The starting design was a helical minibinder of 94 residues, modelled against the biotin carboxyl carrier protein of Pectinatus. All structures and binding effects described here were computed, and none was measured.

Target sequence: MRKNIYWIVLLCMMMVIGIYQQASAQSVINEKTILSGKVSWTIQPGIMVKQGSALVNIATLTGEITACRASADGIVQEVLVHPGDNIGNGQIVVKIIRE

Starting design: IIDILKDLMDLAEDIIDLLKGGRSFDHELKRLEKFKVIIEEEAKEESVLKMVAMNVRNGVFMLKNYDPDPSKDDAIDLFMHFYGDTQVVIDELQ

The predicted pose of the binder on its target:
């Protein structure tokens, strides 16, 4: 039996599957803040979130309010801001992988 | 300036009531935009007003992009903190 032919076909099929999976796994959402202010809290990267989950809060004199919420279900890929940073309306603050 | 801040607190309370009742706030948004101009100019001279200026800016943006189903509770929360922060600033000025 020619095992080398089976291994070549397996490798090609695994490569095709790998390319297909990598191409279909990338749906990144750039979440923008709707409010301006000083960041008081951020979500951690790698956490699973649902649509409407708080991602970034800003400080007020009497507490804090949410400046950015997830627009879809997903996993937090990257947090671009840190507590203490000043953020402005429309600034991208979090990246989520939608799945 | 204190009278302007008191009028701003009254406006915030009116907006909260309208949001809770699901009523139109178009007139109040226009009033808030006028206050935004005044407060932003005053905040150049008085640093304690910078938080009020930021709160007014955020309030204007929240109402311009308002969607009642996801935004209602967040908008009410914003204007409640707006109200409280403005009172803190009035107390600091007196």
């Amino acid at each position: 039996m020619r095992k080398n032919i089976y291994w070549i076909v397996l490798l090609c099929m695994m490569m095709v599957i790998g390319i297909y999976q990598q191409a279909s796994a990338q749906s990144v959402i750039n979440e923008k803040t709707i409010l301006s202010g000083k960041v008081s809290w951020t979500i951690q990267p790698g956490i699973m979130v649902k649509q409407g989950s708080a991602l970034v809060n800003i400080a007020t004199l009497t507490g804090e309010i949410t400046a950015c919420r997830a627009s879809a279900d997903g996993i937090v890929q990257e947090v671009l801001v840190h507590p203490g940073d000043n953020i402005g309306n429309g600034q991208i603050v979090v990246k989520i992988i939608r799945e | 300036i204190i009278d302007i801040l008191k009028d701003l607190m009254d406006l915030a309370e009116d907006i909260i009531d309208l949001l809770k009742g699901g009523r139109s706030f178009d007139h109040e948004l226009k009033r808030l935009e006028k206050f935004k101009v005044i407060i932003e100019e005053e905040a150049k001279e008085e640093s304690v007003l910078k938080m009020v200026a930021m709160n007014v800016r955020n309030g204007v943006f929240m109402l311009k992009n308002y969607d009642p189903d996801p935004s209602k509770d967040d908008a009410i929360d914003l204007f409640m903190h707006f109200y409280g922060d403005t009172q803190v600033v009035i107390d600091e000025l007196q």

The binder lay with its third and fourth helices across a patch of target loops and strands. From helix 3, M51 rested on target T60 and L61, M54 on S36 and G37, N58 on L35 and S36, F61 on N89, and M62 on I34. From helix 4, D74 formed a salt bridge with target R69, L78 met L35 and I65, H81 lay against T60, T62 and I65, D85 hydrogen-bonded to the L61–T62 loop, and V88 touched L61.

The first round introduced R57L + D85A and brought a large predicted loss. Binder R57 had only grazed target S36, whereas D85 had hydrogen-bonded to the backbone of target L61 and T62 and to the T62 side chain. The variant could not be placed reliably on the target. Alanine cannot make those bonds, so D85A was the likelier cause, although the changes were not separated.

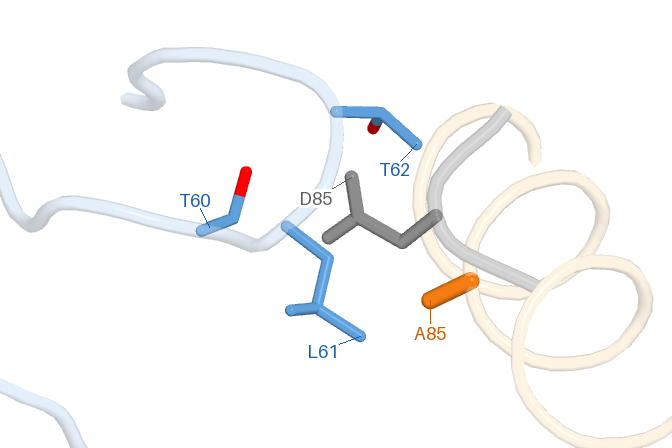
D85A beside target T60, L61 and T62, with the old side chain in gray, the new one in orange and target residues in blue. Dashes in these pictures mark polar contacts in a single prediction; some don't hold up in repeat predictions, and the text doesn't count them.

With L78W in helix 4, predicted affinity fell sharply. Tryptophan met the same target residues as leucine, L35 and I65, but the surrounding contacts shifted. Binder N58 gained hydrogen bonds to target S36 and N89, and M62 reached L35, while M54 lost its packing on S36 and H81 on T62. The bulky ring probably disturbed the seating of both helices.

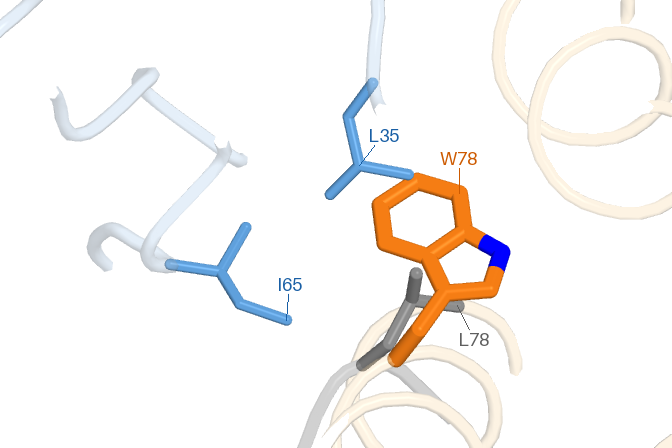
L78W with target L35 and I65.

Round three, R57H, produced a better predicted binder. Where the long arginine in helix 3 had brushed target S36, histidine formed a hydrogen bond to target N89. Its compact ring can donate or accept such bonds and plausibly suited this polar edge of the site. This variant became the current lead.

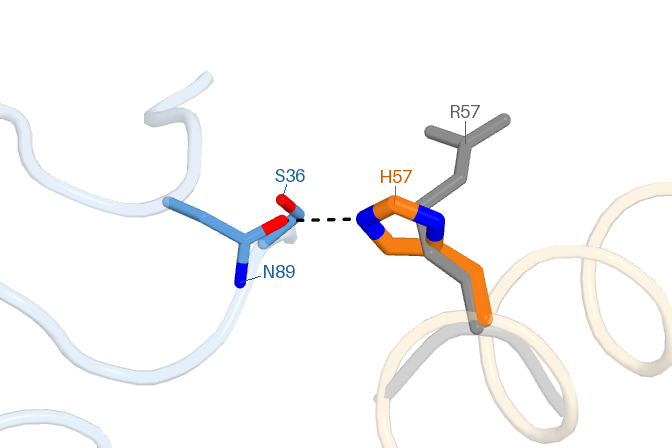
R57H with target S36 and N89.

H81G made a far poorer predicted binder. The histidine in helix 4 had lain against target T60, T62 and I65, and without it no dependable binding arrangement emerged. Glycine offers no side chain to cover that surface and also tends to destabilize helices, so either effect could have contributed.

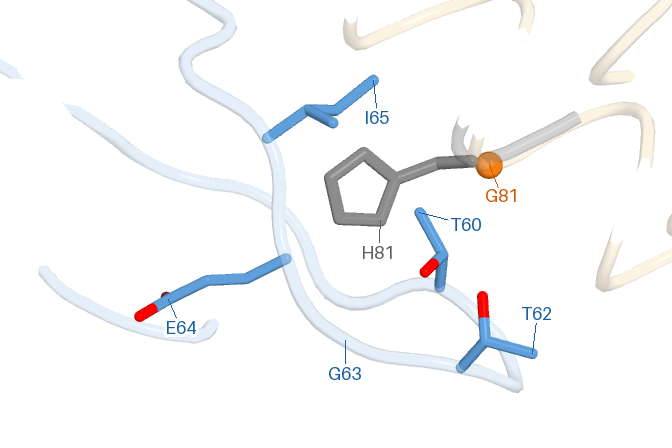
H81G beside the target segment from T60 to I65.

A large predicted loss followed D85Y in round five. The binder's short carboxylate had been well suited to accepting hydrogen bonds from the backbone and threonine hydroxyl of the target's L61–T62 loop. Tyrosine is uncharged and much bigger, and its complex could not be modelled with confidence. Because this change stood alone, it showed that position 85 was sensitive in its own right.

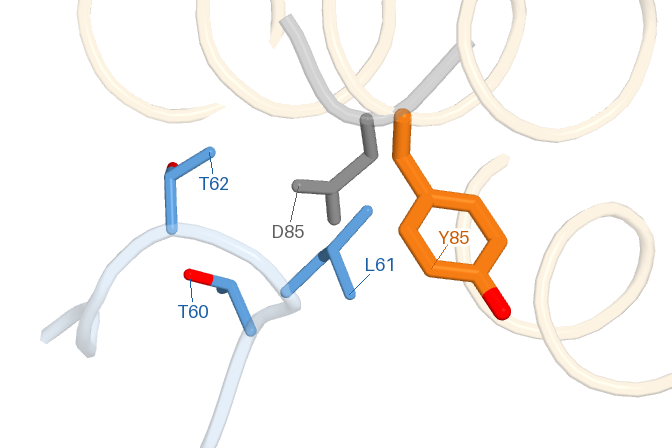
D85Y with target T60, L61 and T62.

Round six combined K6E + E13K + P70K, and predicted affinity dropped steeply. Binder positions 6 and 13, in helix 1, had no steady contact with the target before or after, and the new loop lysine at 70 only skimmed target Q51. These contacts did not explain the result. Altered charge or the loss of a loop-stiffening proline may have played a part.

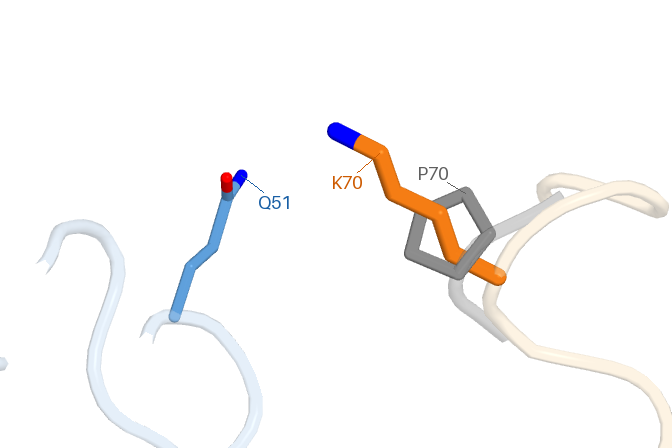
P70K near target Q51.

K6E + I39M + K50D left predicted affinity about where it was. These positions, in helices 1, 2 and 3 respectively, stayed clear of the target in both designs. Binder M62 lost its contact with target I34 at no evident cost, and the current lead was retained.

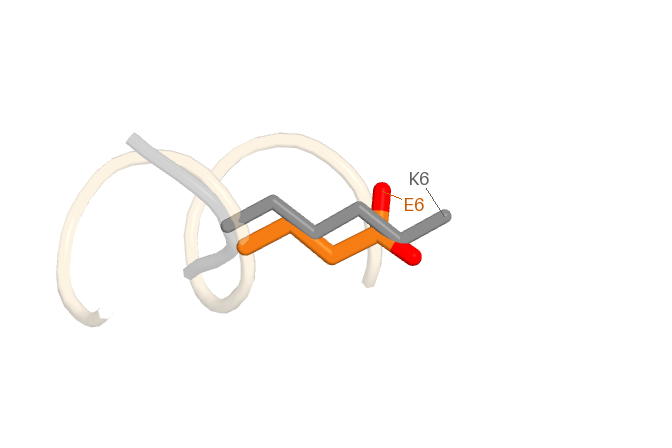
K6E, with no target residue close enough to be drawn.

In round eight, K6E + S71Q gave neither a clear predicted gain nor a loss. The longer glutamine in helix 4 just reached target I34, which serine had not, while binder L78 slipped off target I65. Neither change was kept. Having now appeared in two neutral variants, K6E seemed an unlikely sole cause of the loss in round six.

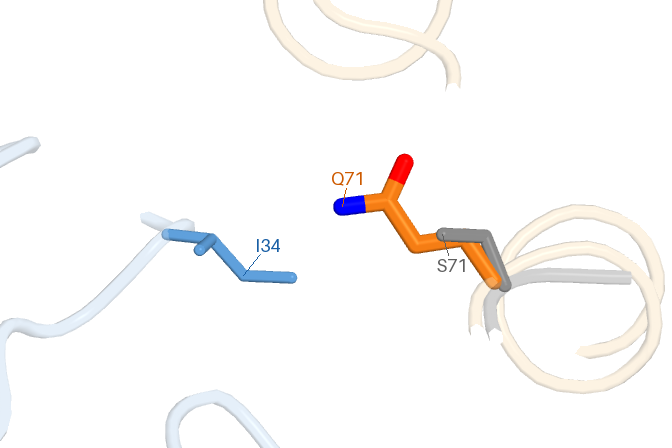
S71Q near target I34.

The pair N58L + D85H yielded a much poorer predicted binder. Binder N58 had rested on target L35 and S36 and hydrogen-bonded to the S36 backbone, a bond that a leucine side chain cannot form. Histidine at 85 meanwhile removed the carboxylate facing the target's L61–T62 loop. No trustworthy complex was obtained, and the damage could not be divided between the two changes.

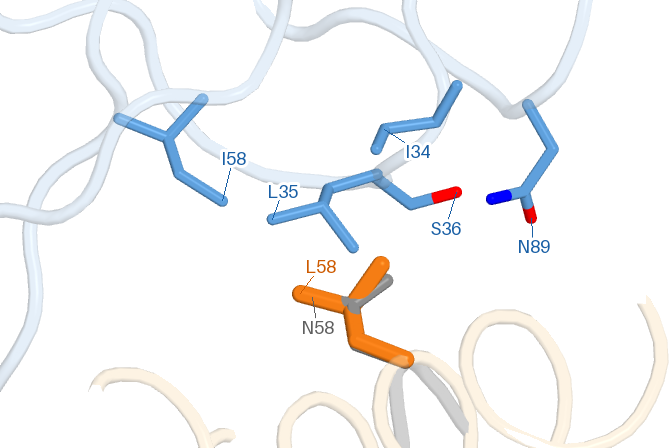
N58L, laid onto the earlier design's pose, among target I34, L35, S36, I58 and N89.

Round ten tested M51L, for which predicted affinity fell a long way. Methionine in helix 3 had spanned target T60 and L61, but leucine touched only L61. Binder M62 also lost its packing on target I34, and D74 on R69. Although both side chains are hydrophobic, the shorter, branched leucine apparently lacked the reach and flexibility to follow this loop.

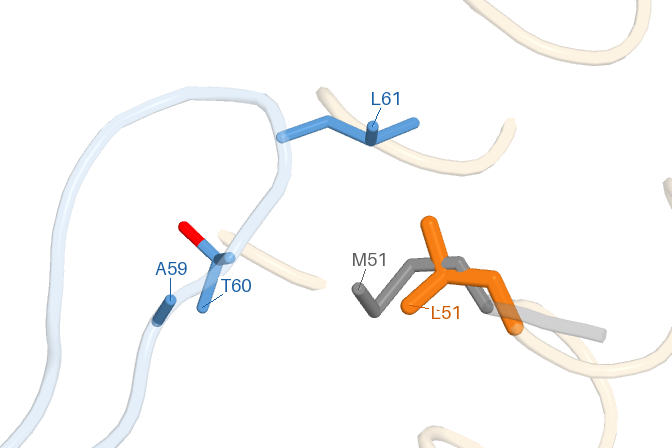
M51L with target A59, T60 and L61.

D85E + V89I resulted in a large predicted loss. Binder V89 had made only glancing contact with target L61, while D85 had held the hydrogen bonds to L61 and T62, and the variant found no convincing position on the target. Glutamate keeps the charge but adds a carbon, suggesting that the exact reach of aspartate mattered, though the larger isoleucine may have shared responsibility.

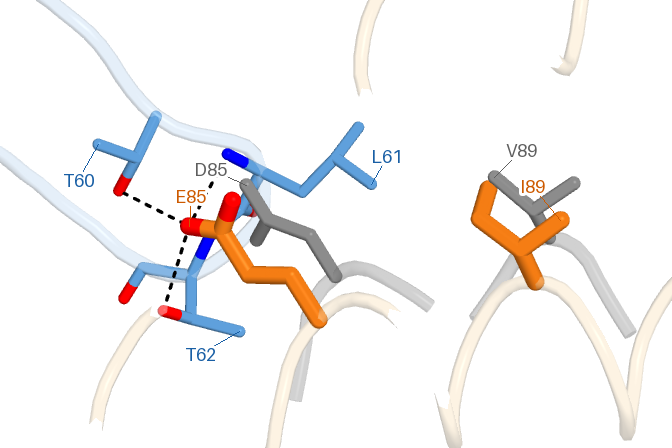
D85E + V89I beside target T60, L61 and T62.

Round twelve, I1M + I39M + E45L, delivered a predicted gain. Binder position 1 lay at the chain's start and positions 39 and 45 in helix 2, and none touched the target steadily in either design. The contacts therefore offered no explanation, though an effect on the binder's own fold was possible. No single change could be credited, and all three passed into the current lead.

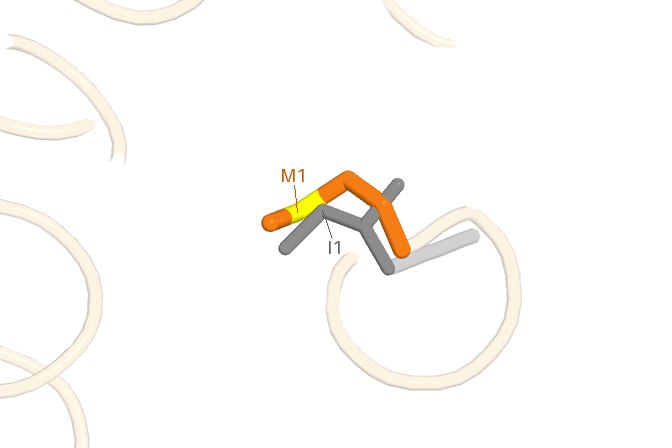
I1M, with no target residue near enough to be shown.

Applied alone, S71Q made no appreciable difference to predicted affinity. The binder's glutamine again brushed target I34, while M62 lost its contact with that residue. Such a light touch at the rim of the site seemed to add little, and the serine stayed.

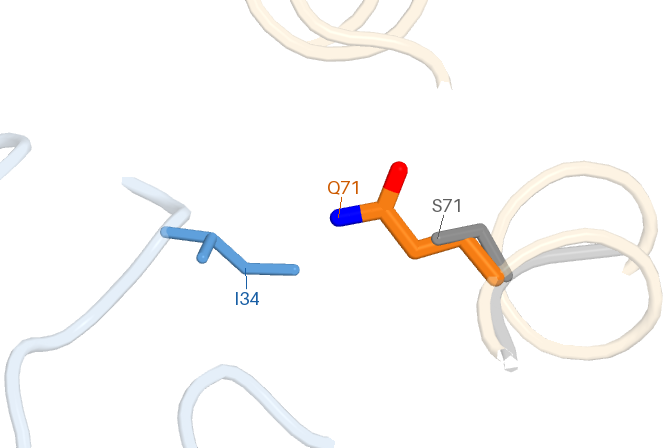
S71Q alongside target I34.

Predicted affinity fell heavily with M54R + N58D + V88H. Binder M54 had covered target S36 and G37, N58 had bonded to the S36 backbone, and V88 had rested on target L61. The variant put charged or polar groups in all three places and could not be positioned with any certainty. Burying such groups without partners is costly, which may account for the combined result.

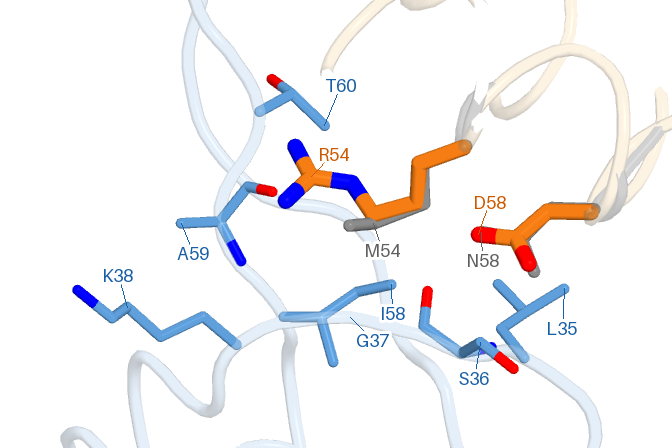
N58D + M54R, laid onto the earlier design's pose, beside target L35 to K38 and I58 to T60.

In round fifteen, D74P + H81R gave a far poorer predicted binder. The changes removed both the salt bridge from binder D74 to target R69 and the ring that lay on target T60, T62 and I65, and no reliable complex remained. Proline may have distorted helix 4, and the long, charged arginine may have fitted the histidine's site badly, but their effects were not distinguished.

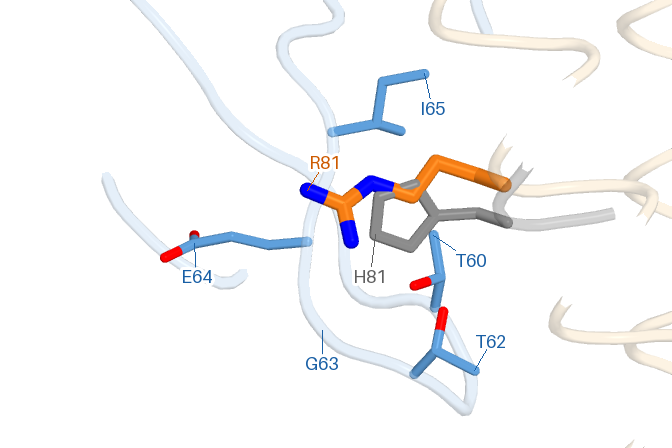
H81R beside target residues T60 to I65.

K6E + F61L raised predicted affinity. In the current lead, binder F61 in helix 3 had touched target I34 and N89, and the smaller leucine kept only N89. Binder H57 moved its hydrogen bond from target N89 to S36, while N58 lost its packing on S36 and M62 on I34. Position 6 remained away from the target. Given the earlier neutral variants containing K6E, a better fit of leucine was the more plausible explanation, but F61L was never tested alone. Both changes were carried forward.

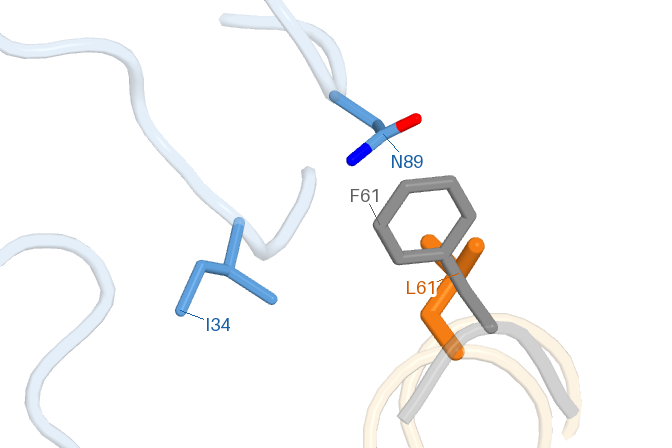
F61L with target I34 and N89.

V88P caused a large predicted loss. The binder's valine had sat against target L61, which proline scarcely reached. Further along helix 4, D85 lost its packing on target T60, H81 on G63, and D74 on R69, although binder L61 and M62 gained contact with target L35. Proline lacks the backbone hydrogen that a helix needs and probably deformed this end of the interface.

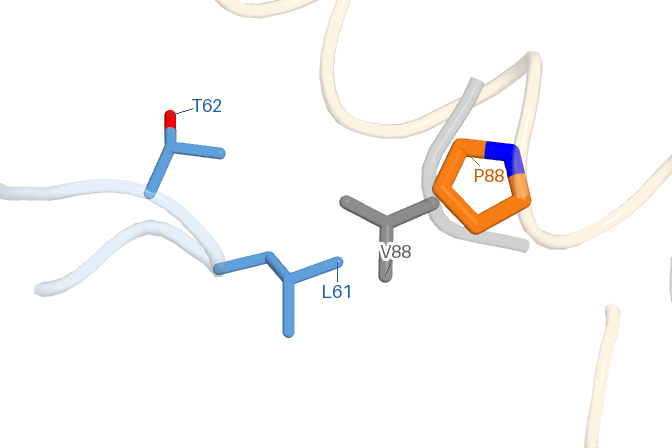
V88P with target L61 and T62.

The best design overall was therefore that of round sixteen, carrying I1M + K6E + I39M + E45L + R57H + F61L. It was a far better predicted binder than the starting design, and its interface was modelled with confidence.

Final design: MIDILEDLMDLAEDIIDLLKGGRSFDHELKRLEKFKVIMEEEAKLESVLKMVAMNVHNGVLMLKNYDPDPSKDDAIDLFMHFYGDTQVVIDELQ

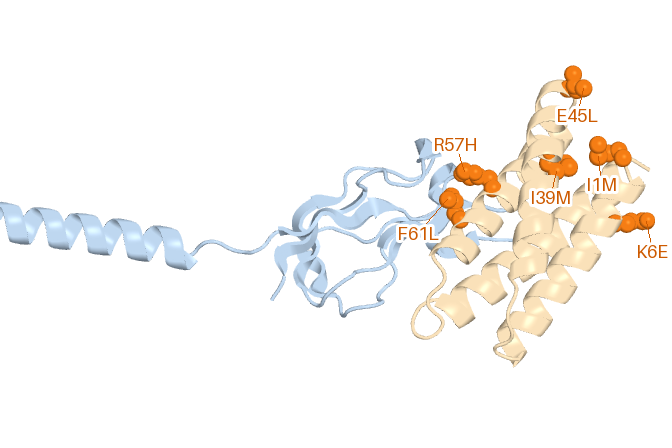
The final complex, with the target in pale blue, the binder in pale orange and side chains that differ from the start as orange spheres.

Taken together, the predictions favored a binder that closely followed the target's T60–T62 loop: aspartate at 85 to accept its hydrogen bonds, histidine at 81 to lie against it, and methionine at 51 and valine at 88 to cover target L61. Against target L35 and I65, they preferred leucine at 78 to a bulky aromatic ring. Near target S36 and N89, they favored a hydrogen-bonding histidine at 57 and, less certainly, leucine at 61. Binder M54, N58 and D74 supplied packing, a bond to the target backbone and a salt bridge, respectively, but were changed only in combinations, so the case for keeping each was weaker. The predictions argued against replacing D85, even with glutamate, against shortening M51, and against glycine or proline in the contacting part of helix 4. Additional contacts did not reliably help, and what the modelled target favored most consistently was side chains of fitting length and shape on undistorted helices.